Engineer: The target is a bacterial sugar-phosphate isomerase of the RpiB/LacA/LacB family.

Target sequence: MAAHAKIYLASDHAGVELRKAVAAHIVAQGLQVVDLGPDDGSSVDYPDYGEKLAMALSDDADARGVAICGSGIGISIAVNRFPWARAALVTSAEAARLSREHNNANVIALGERLISQETALACIDAFLATDFEGGRHARRVDKLTKLSP

Starting minibinder sequence: NRLIAEIEALVNISSEGLSASEKQRLRNKRLKVAWEIYRALREHPEAFTAAERARLRELAEQLQ

The predicted pose of the binder on its target:
Amino acid sequence: MAAHAKIYLASDHAGVELRKAVAAHIVAQGLQVVDLGPDDGSSVDYPDYGEKLAMALSDDADARGVAICGSGIGISIAVNRFPWARAALVTSAEAARLSREHNNANVIALGERLISQETALACIDAFLATDFEGGRHARRVDKLTKLSP
Amino acid sequence: NRLIAEIEALVNISSEGLSASEKQRLRNKRLKVAWEIYRALREHPEAFTAAERARLRELAEQLQ
Repeated sequence: MAAHAKIYLASDHAGVELRKAVAAHIVAQGLQVVDLGPDDGSSVDYPDYGEKLAMALSDDADARGVAICGSGIGISIAVNRFPWARAALVTSAEAARLSREHNNANVIALGERLISQETALACIDAFLATDFEGGRHARRVDKLTKLSP
Repeated sequence: NRLIAEIEALVNISSEGLSASEKQRLRNKRLKVAWEIYRALREHPEAFTAAERARLRELAEQLQ
């Protein structure tokens, strides 16, 4: 990951506590966080926050994102609607590492109700520390990126 | 039309000599514009003539 790259965070209302823990964890490592919200636990729609995260990444090619909802599934689907974003829903640090190595994921999706905070933070560490391998993986990732009308 | 000309200019930017980071920024910009084209055609088709819609679809494909 590029030095001084920003980490954008978003969740729905079900992921607010984990999002705040993730933000504190990243800041404690001296990395720059941009927290897209929501600011409180009021009910919000995960597609809106998935879009907000994806749009932030469109303007910042070196950035990474963390998307959180109850299971992580819905917000990962929302982010993946945007061709410049690649969200991986993970439940282990190994999956987080592989999502970087093989799939060039620029967003990790986490479920506040599916994994412990300890596991989530391990996923974040693996995600932020791991480089994309390129090679044969790059061509396959490019196929995911192409749009069709 | 100035919008179409701006999109044509984006299609024609050469990546020769760009760093890996610069190539990725150009690719992201192109993908965002292509996504915006498809969204506009889907949500507001009547804002464009038939010729403009056809040209915009062609340009969106070229941006990917």

Analyst: All structures and effects on binding described here are computed predictions, not laboratory measurements.

Engineer: The first round pairs p.Lys32Leu, in the binder's second helix, with p.Gln64Glu at its C-terminus. How does that fare?

Analyst: It scores below the starting design, which remains our baseline. Binder Lys32 forms a salt bridge with target Asp59, hydrogen-bonds to Ser58, and rests against Ser58 and Trp84. Binder Gln64 touches target Leu147 and hydrogen-bonds to its backbone. The variant cannot be placed reliably on the target, so its contacts are unknown, and either mutation could be responsible.

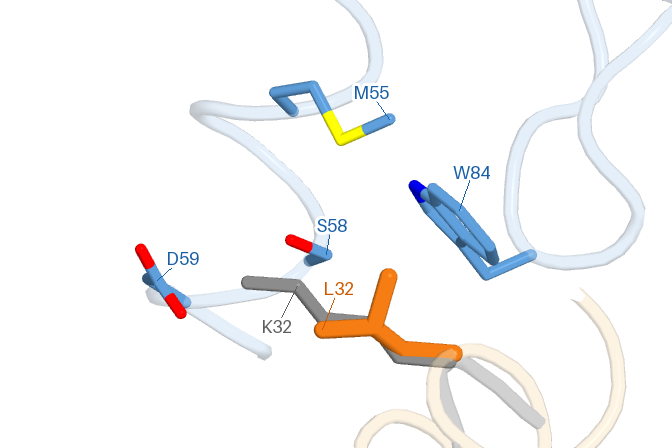
Binder mutation p.Lys32Leu, with the old side chain in gray, the new one in orange, and target Met55, Ser58, Asp59 and Trp84 in blue. The close-ups each come from a single predicted structure, whose polar contacts are dashed; some don't hold up in repeat predictions, and the text doesn't count them.

Engineer: What about p.Lys32Ile on its own?

Analyst: Predicted affinity is lower, again without a dependable binding pose. Isoleucine has neither the charge to pair with target Asp59 nor a side-chain donor for Ser58, which probably explains the drop.

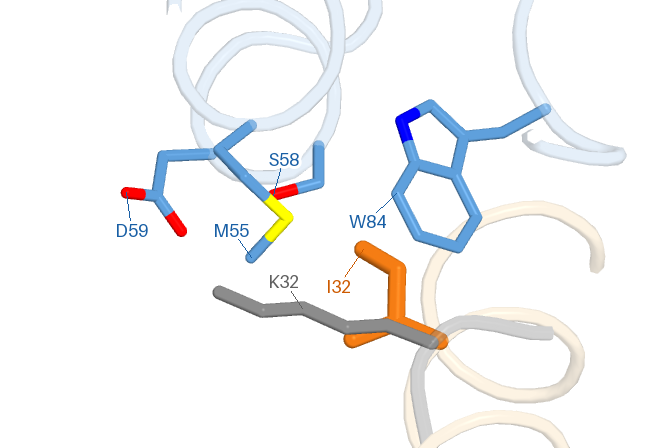
Binder mutation p.Lys32Ile beside target Met55, Ser58, Asp59 and Trp84.

Engineer: Further along the second helix, what does p.Tyr38Arg do?

Analyst: It is predicted to strengthen binding and becomes the baseline. The tyrosine lies against target Leu147 and Pro149, while the arginine keeps only Pro149. Binder Gln64 also leaves target Leu147 and hydrogen-bonds to the backbone of Ser148 instead. A flexible, positive side chain may suit the end of the target chain, where backbone oxygens are available.

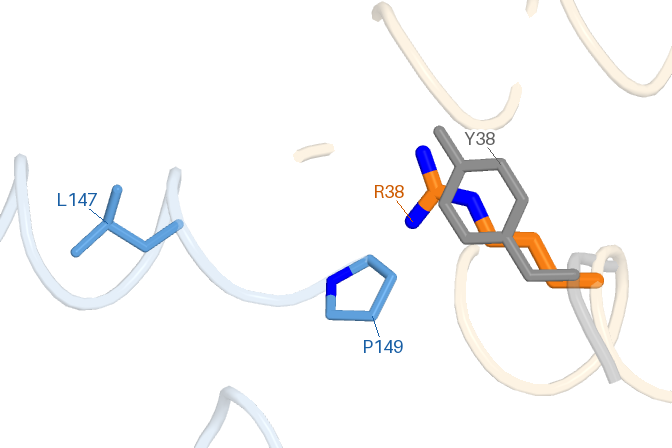
Binder mutation p.Tyr38Arg with target Leu147 and Pro149.

Engineer: And p.Arg27Ala, in the same helix?

Analyst: Predicted affinity is essentially unchanged, and the baseline keeps Arg27. The arginine forms a salt bridge with target Asp142, whereas alanine makes no lasting contact. That bridge apparently adds little, as often happens when an ion pair competes with water.

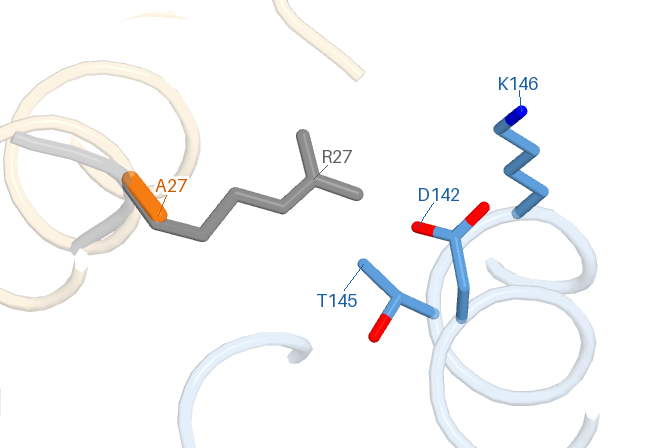
Binder mutation p.Arg27Ala near target Asp142, Thr145 and Lys146.

Engineer: How does p.Gln24Val, a turn earlier, compare?

Analyst: It scores level with the baseline and is not kept. The glutamine only grazes target Ala61 and Asn104, while valine settles against Ala61. That small nonpolar contact seems too modest to matter.

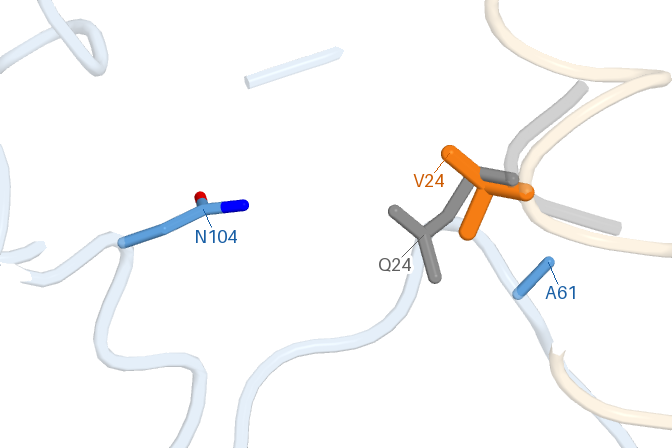
Binder mutation p.Gln24Val with target Ala61 and Asn104.

Engineer: This round combines p.Leu31Tyr and p.Trp35Tyr in the second helix with p.Gln64Asn. What happens?

Analyst: The combination is predicted to weaken binding and is dropped. In the baseline, binder Leu31 nestles against target Pro83, Trp84 and Thr145, binder Trp35 covers target Met55, Phe82 and Trp84, and binder Gln64 bonds to the target's Ser148 backbone. No trustworthy arrangement emerges for the variant. The tyrosines may fit this largely hydrophobic patch poorly, but the three effects cannot be separated.

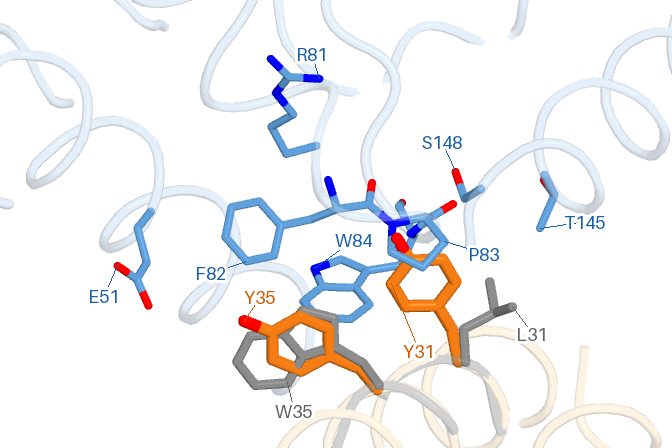
Binder mutations p.Leu31Tyr and p.Trp35Tyr, laid onto the earlier design's pose, with target residues including Phe82, Pro83, Trp84 and Thr145.

Engineer: What comes of p.Arg30Lys with p.Lys32Arg, both in the second helix?

Analyst: Predicted affinity is higher, and both enter the baseline. Binder position 30 has no stable contact with the target before or after. Arg32 reproduces the lysine's interactions with target Ser58, Asp59 and Trp84, so the contacts do not explain the gain. Its flat guanidinium group might offer better hydrogen-bond geometry, though neither mutation is tested alone.

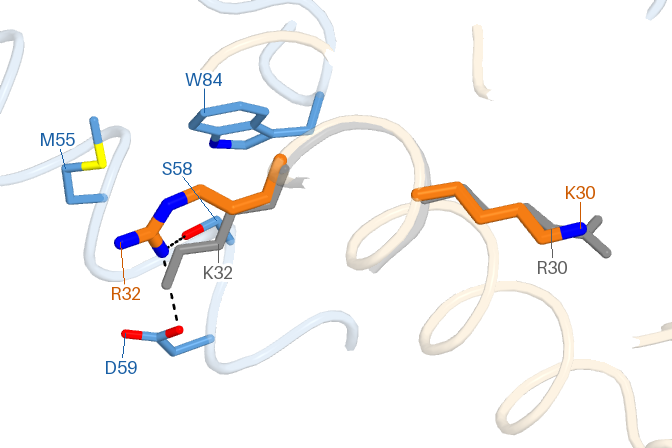
Binder mutations p.Lys32Arg and p.Arg30Lys, with target Met55, Ser58, Asp59 and Trp84.

Engineer: From there, what is the effect of p.Arg32Gln?

Analyst: It scores far below the baseline. The arginine's well-defined place against target Ser58, Asp59 and Trp84 gives way to an uncertain pose. Glutamine can donate hydrogen bonds, but it is shorter and neutral, suggesting that polarity alone is not enough here.

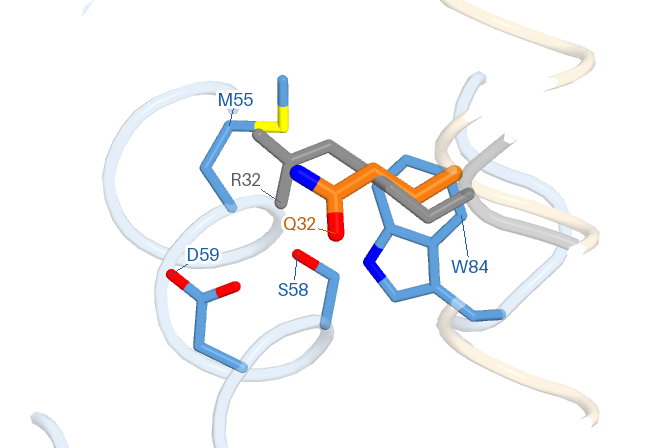
Binder mutation p.Arg32Gln beside target Met55, Ser58, Asp59 and Trp84.

Engineer: How about p.Arg38Lys?

Analyst: There is no appreciable change in predicted affinity, so Arg38 stays. Lysine gives up the packing against target Pro149 and just brushes Ser148, while binder Gln64 gains a hydrogen bond to the backbone of target Lys146. The new bond may compensate, or positive charge may matter more here than exact packing.

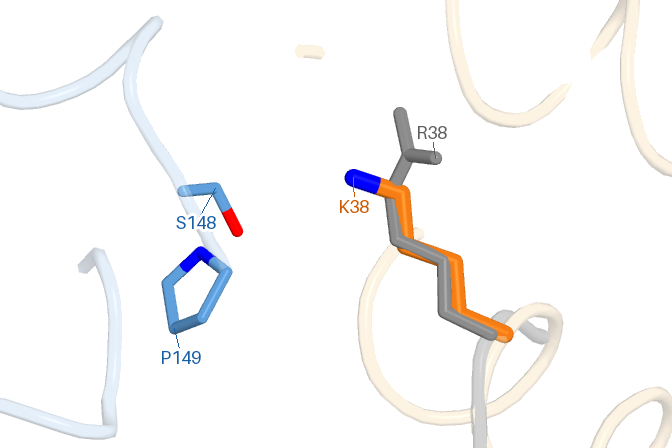
Binder mutation p.Arg38Lys with target Ser148 and Pro149.

Engineer: What does p.Arg32Leu give?

Analyst: Lower predicted affinity, leaving the baseline as it is. Leucine still leans on target Ser58 and Trp84, but the Ser58 hydrogen bond and Asp59 salt bridge are gone. Elsewhere, binder Asn28 loses touch with target Ala61, and binder Gln64 picks up a bond to the backbone of target Lys146. Packing at position 32 appears unable to replace the polar interactions.

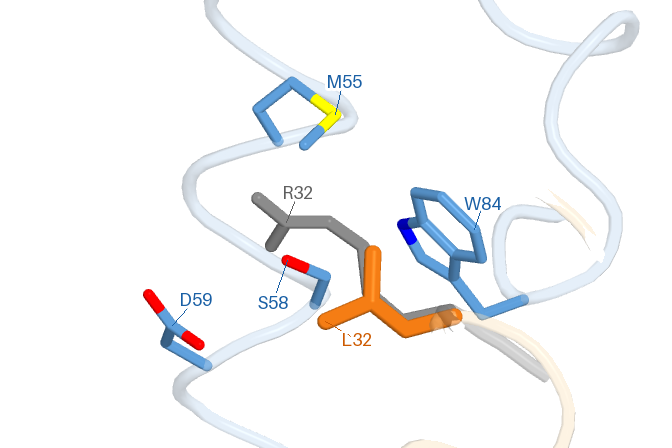
Binder mutation p.Arg32Leu near target Met55, Ser58, Asp59 and Trp84.

Engineer: And an aromatic ring there, with p.Arg32Tyr?

Analyst: That scores below the baseline too, and Arg32 is retained. Tyrosine keeps the packing against target Ser58 and Trp84, but its hydroxyl restores neither the hydrogen bond nor the pairing with Asp59. The neutral replacements so far all point to a need for positive charge, although the contacts do not show why glutamine suffers most.

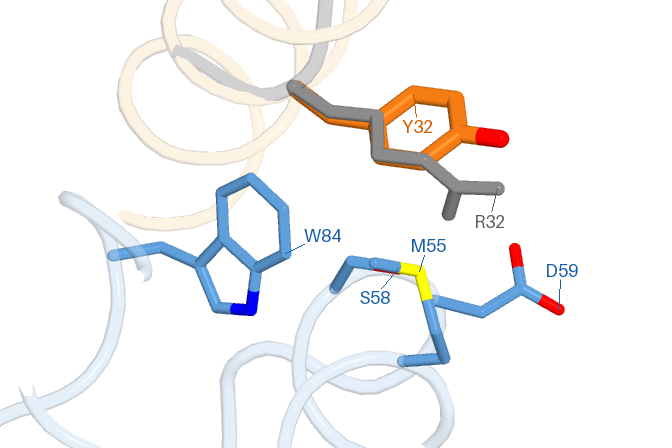
Binder mutation p.Arg32Tyr with target Met55, Ser58, Asp59 and Trp84.

Engineer: Next door on the binder, how does p.Leu31Phe do?

Analyst: It is predicted to weaken binding greatly, so Leu31 stays. Leucine fits among target Pro83, Trp84 and Thr145, whereas the phenylalanine variant finds no convincing placement. Both side chains are hydrophobic, so the likely problem is shape, with a rigid ring too bulky for the space.

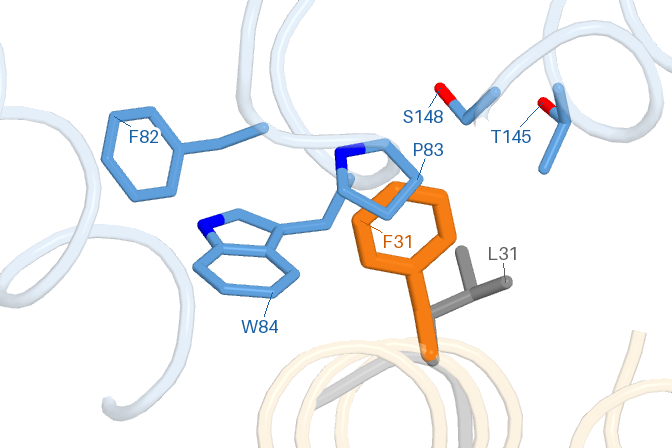
Binder mutation p.Leu31Phe, laid onto the earlier design's pose, with target Phe82, Pro83, Trp84, Thr145 and Ser148.

Engineer: What about p.Asn28Thr, one helical turn before that?

Analyst: It scores above the baseline and is carried forward. Asparagine packs only against target Ala61, while threonine also reaches Ser58 and Trp84. Its branched side chain carries a methyl group, which plausibly fills space beside the target residues that binder Arg32 already engages.

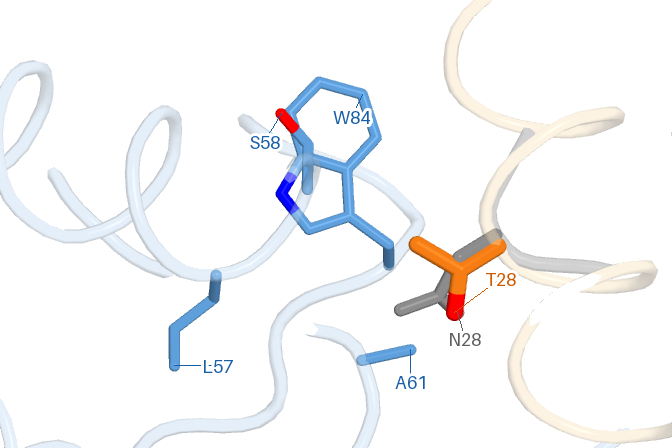
Binder mutation p.Asn28Thr among target Leu57, Ser58, Ala61 and Trp84.

Engineer: This round has p.Arg27Gln, p.Thr28Asn and p.Arg32Lys. Where does it land?

Analyst: Predicted affinity is lower, and none is kept. Binder Gln27 loses the salt bridge to target Asp142, and binder Asn28 only skims the surface that threonine packs against. Lys32 preserves the arginine's interactions. Since removing the Asp142 bridge alone makes little difference, looser packing at position 28 is a reasonable suspect, though this round does not isolate it.

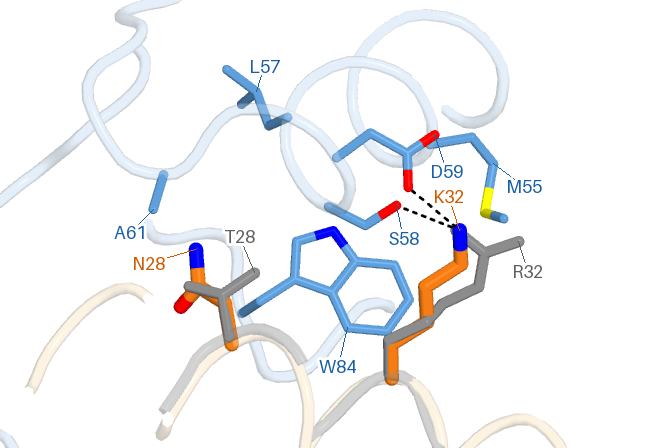
Binder mutations p.Arg32Lys and p.Thr28Asn, with target residues including Ser58, Asp59, Ala61 and Trp84.

Engineer: And if p.Thr28Asn and p.Arg32Lys come with p.Arg38Tyr instead?

Analyst: That variant scores far below the baseline and is set aside. Binder Asn28 again makes only glancing contact, while Lys32 holds its partners. Binder Tyr38 returns to target Leu147 and Pro149, and binder Gln64 shifts to Leu147, giving up backbone hydrogen bonds with target Thr145 and Ser148. The larger drop is consistent with the earlier preference for arginine over tyrosine at position 38.

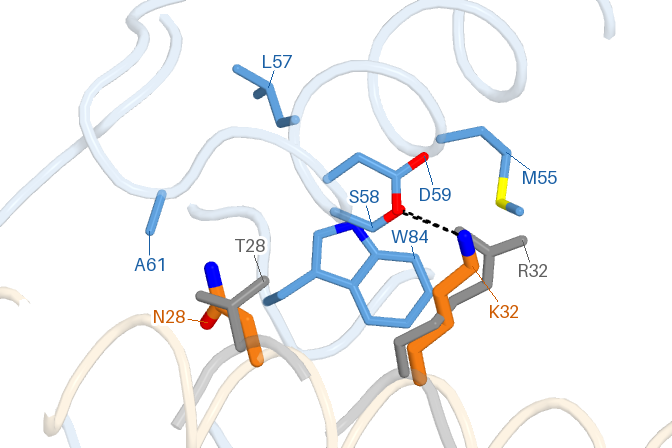
Binder mutations p.Arg32Lys and p.Thr28Asn beside target Met55, Leu57, Ser58, Asp59, Ala61 and Trp84.

Engineer: Early in the second helix, what does p.Arg25Lys change?

Analyst: Predicted affinity stays about the same, and so the baseline stands. Both side chains rest on target Ala61, but lysine loses the salt bridge to Asp62. This ion pair looks dispensable, unlike the one with target Asp59.

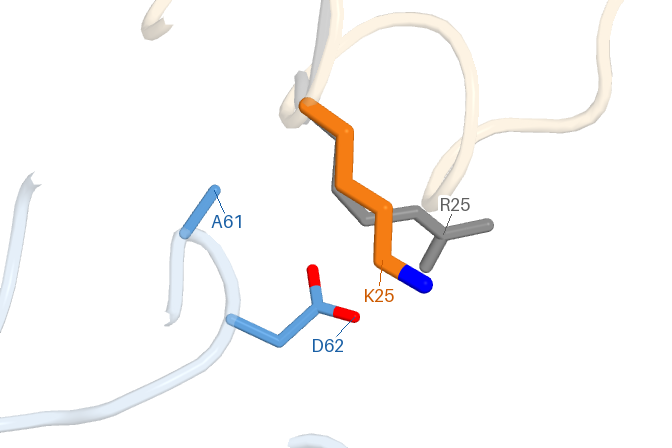
Binder mutation p.Arg25Lys with target Ala61 and Asp62.

Engineer: And its neighbour, with p.Gln24Asn?

Analyst: This mutation is predicted to strengthen binding and joins the baseline. By this stage binder Gln24 packs against target Ala61 and hydrogen-bonds to both its backbone and Asp62. Asparagine does the same, so the contacts offer no explanation. Perhaps the shorter side chain gives up less freedom in making those bonds.

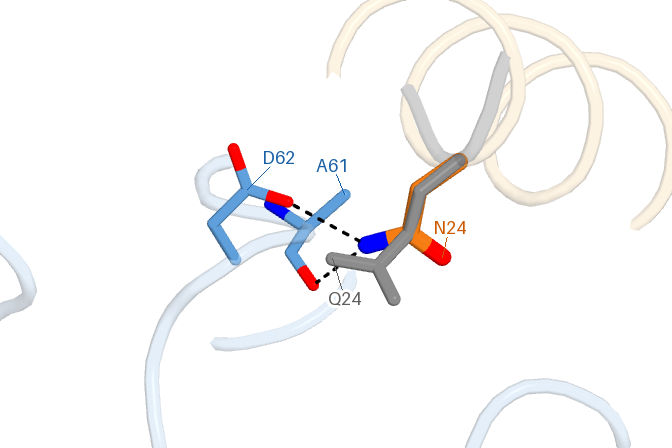
Binder mutation p.Gln24Asn beside target Ala61 and Asp62.

Engineer: How do p.Leu31Met, p.Arg32Trp and p.Arg38Glu fare together?

Analyst: Predicted affinity is much lower, and the set is discarded. In the baseline, binder Leu31 meets target Pro83, Trp84 and Thr145, binder Arg32 engages target Met55, Ser58, Asp59 and Trp84, and binder Arg38 rests on target Pro149. The variant's pose is too uncertain to read. Losing the charge at position 32 probably contributes, but the reshaping at 31 and charge reversal at 38 may also count.

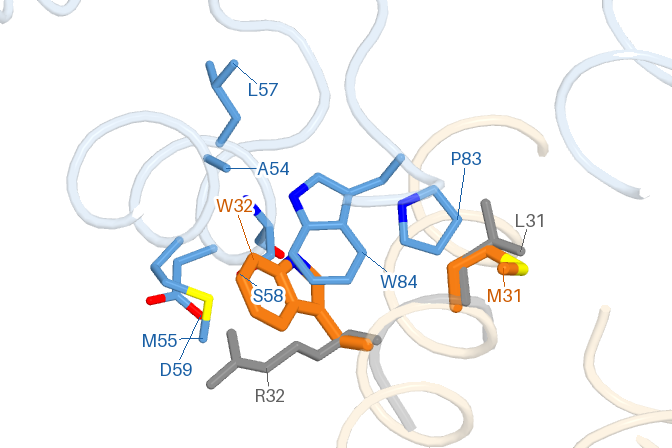
Binder mutations p.Arg32Trp and p.Leu31Met, laid onto the earlier design's pose, with target residues including Met55, Ser58, Asp59, Pro83 and Trp84.

Engineer: What about p.Arg25Lys with p.Ala50Pro, in the third helix, and p.Gln64Leu?

Analyst: The trio scores above the baseline and replaces it. Binder Lys25 packs against target Ala61, which the arginine by now hardly reaches. Binder position 50 makes no persistent contact either way. Binder Leu64 trades hydrogen bonds with the backbone of target Thr145 and Ser148 for packing on Ser148. Meanwhile, binder Trp35 gains contact with target Pro83, and binder Arg38 hydrogen-bonds to the Ser148 backbone. A closer overall fit may explain the gain, but no single mutation can be credited.

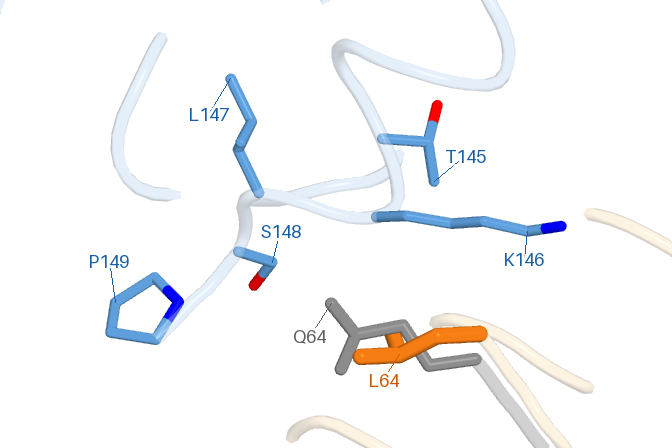
Binder mutation p.Gln64Leu with target Thr145, Lys146, Leu147, Ser148 and Pro149.

Engineer: Which design is best overall?

Analyst: That last one, which scores far above the start and has a confidently predicted interface. It carries p.Gln24Asn, p.Arg25Lys, p.Asn28Thr, p.Arg30Lys, p.Lys32Arg, p.Tyr38Arg, p.Ala50Pro and p.Gln64Leu.

Final sequence: NRLIAEIEALVNISSEGLSASEKNKLRTKKLRVAWEIRRALREHPEAFTPAERARLRELAEQLL

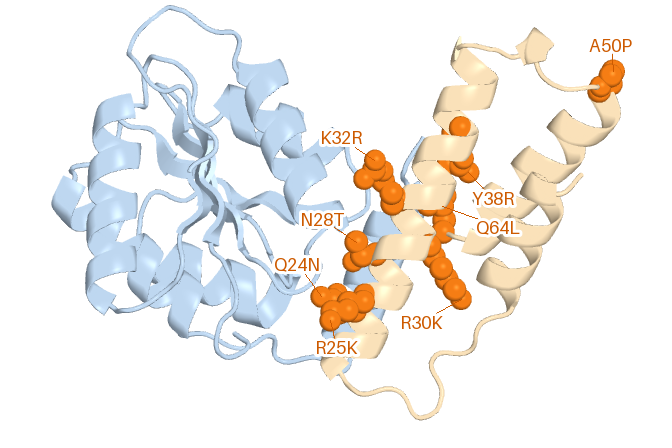
The whole final complex, with the target in pale blue, the binder in pale orange, and side chains that differ from the start as orange spheres.

Engineer: So what does this target want from a binder?

Analyst: The predictions favor a helix whose positions 28, 31, 32 and 35 gather around target Trp84. Position 32 calls for a long, positive side chain such as arginine, able to pack while bonding to target Ser58 and Asp59. Threonine is preferred to asparagine at 28, and leucine to phenylalanine at 31. Tryptophan at 35 covers the hydrophobic patch around target Met55 and Phe82, although it is never changed alone.

At the edges, the predictions favor asparagine at binder position 24, hydrogen-bonding to target Ala61 and Asp62, and arginine or lysine at 38, near the end of the target chain. The salt bridges from binder positions 25 and 27 appear optional. The choices to avoid are a neutral residue at 32, an aromatic ring at 31 and a return to tyrosine at 38.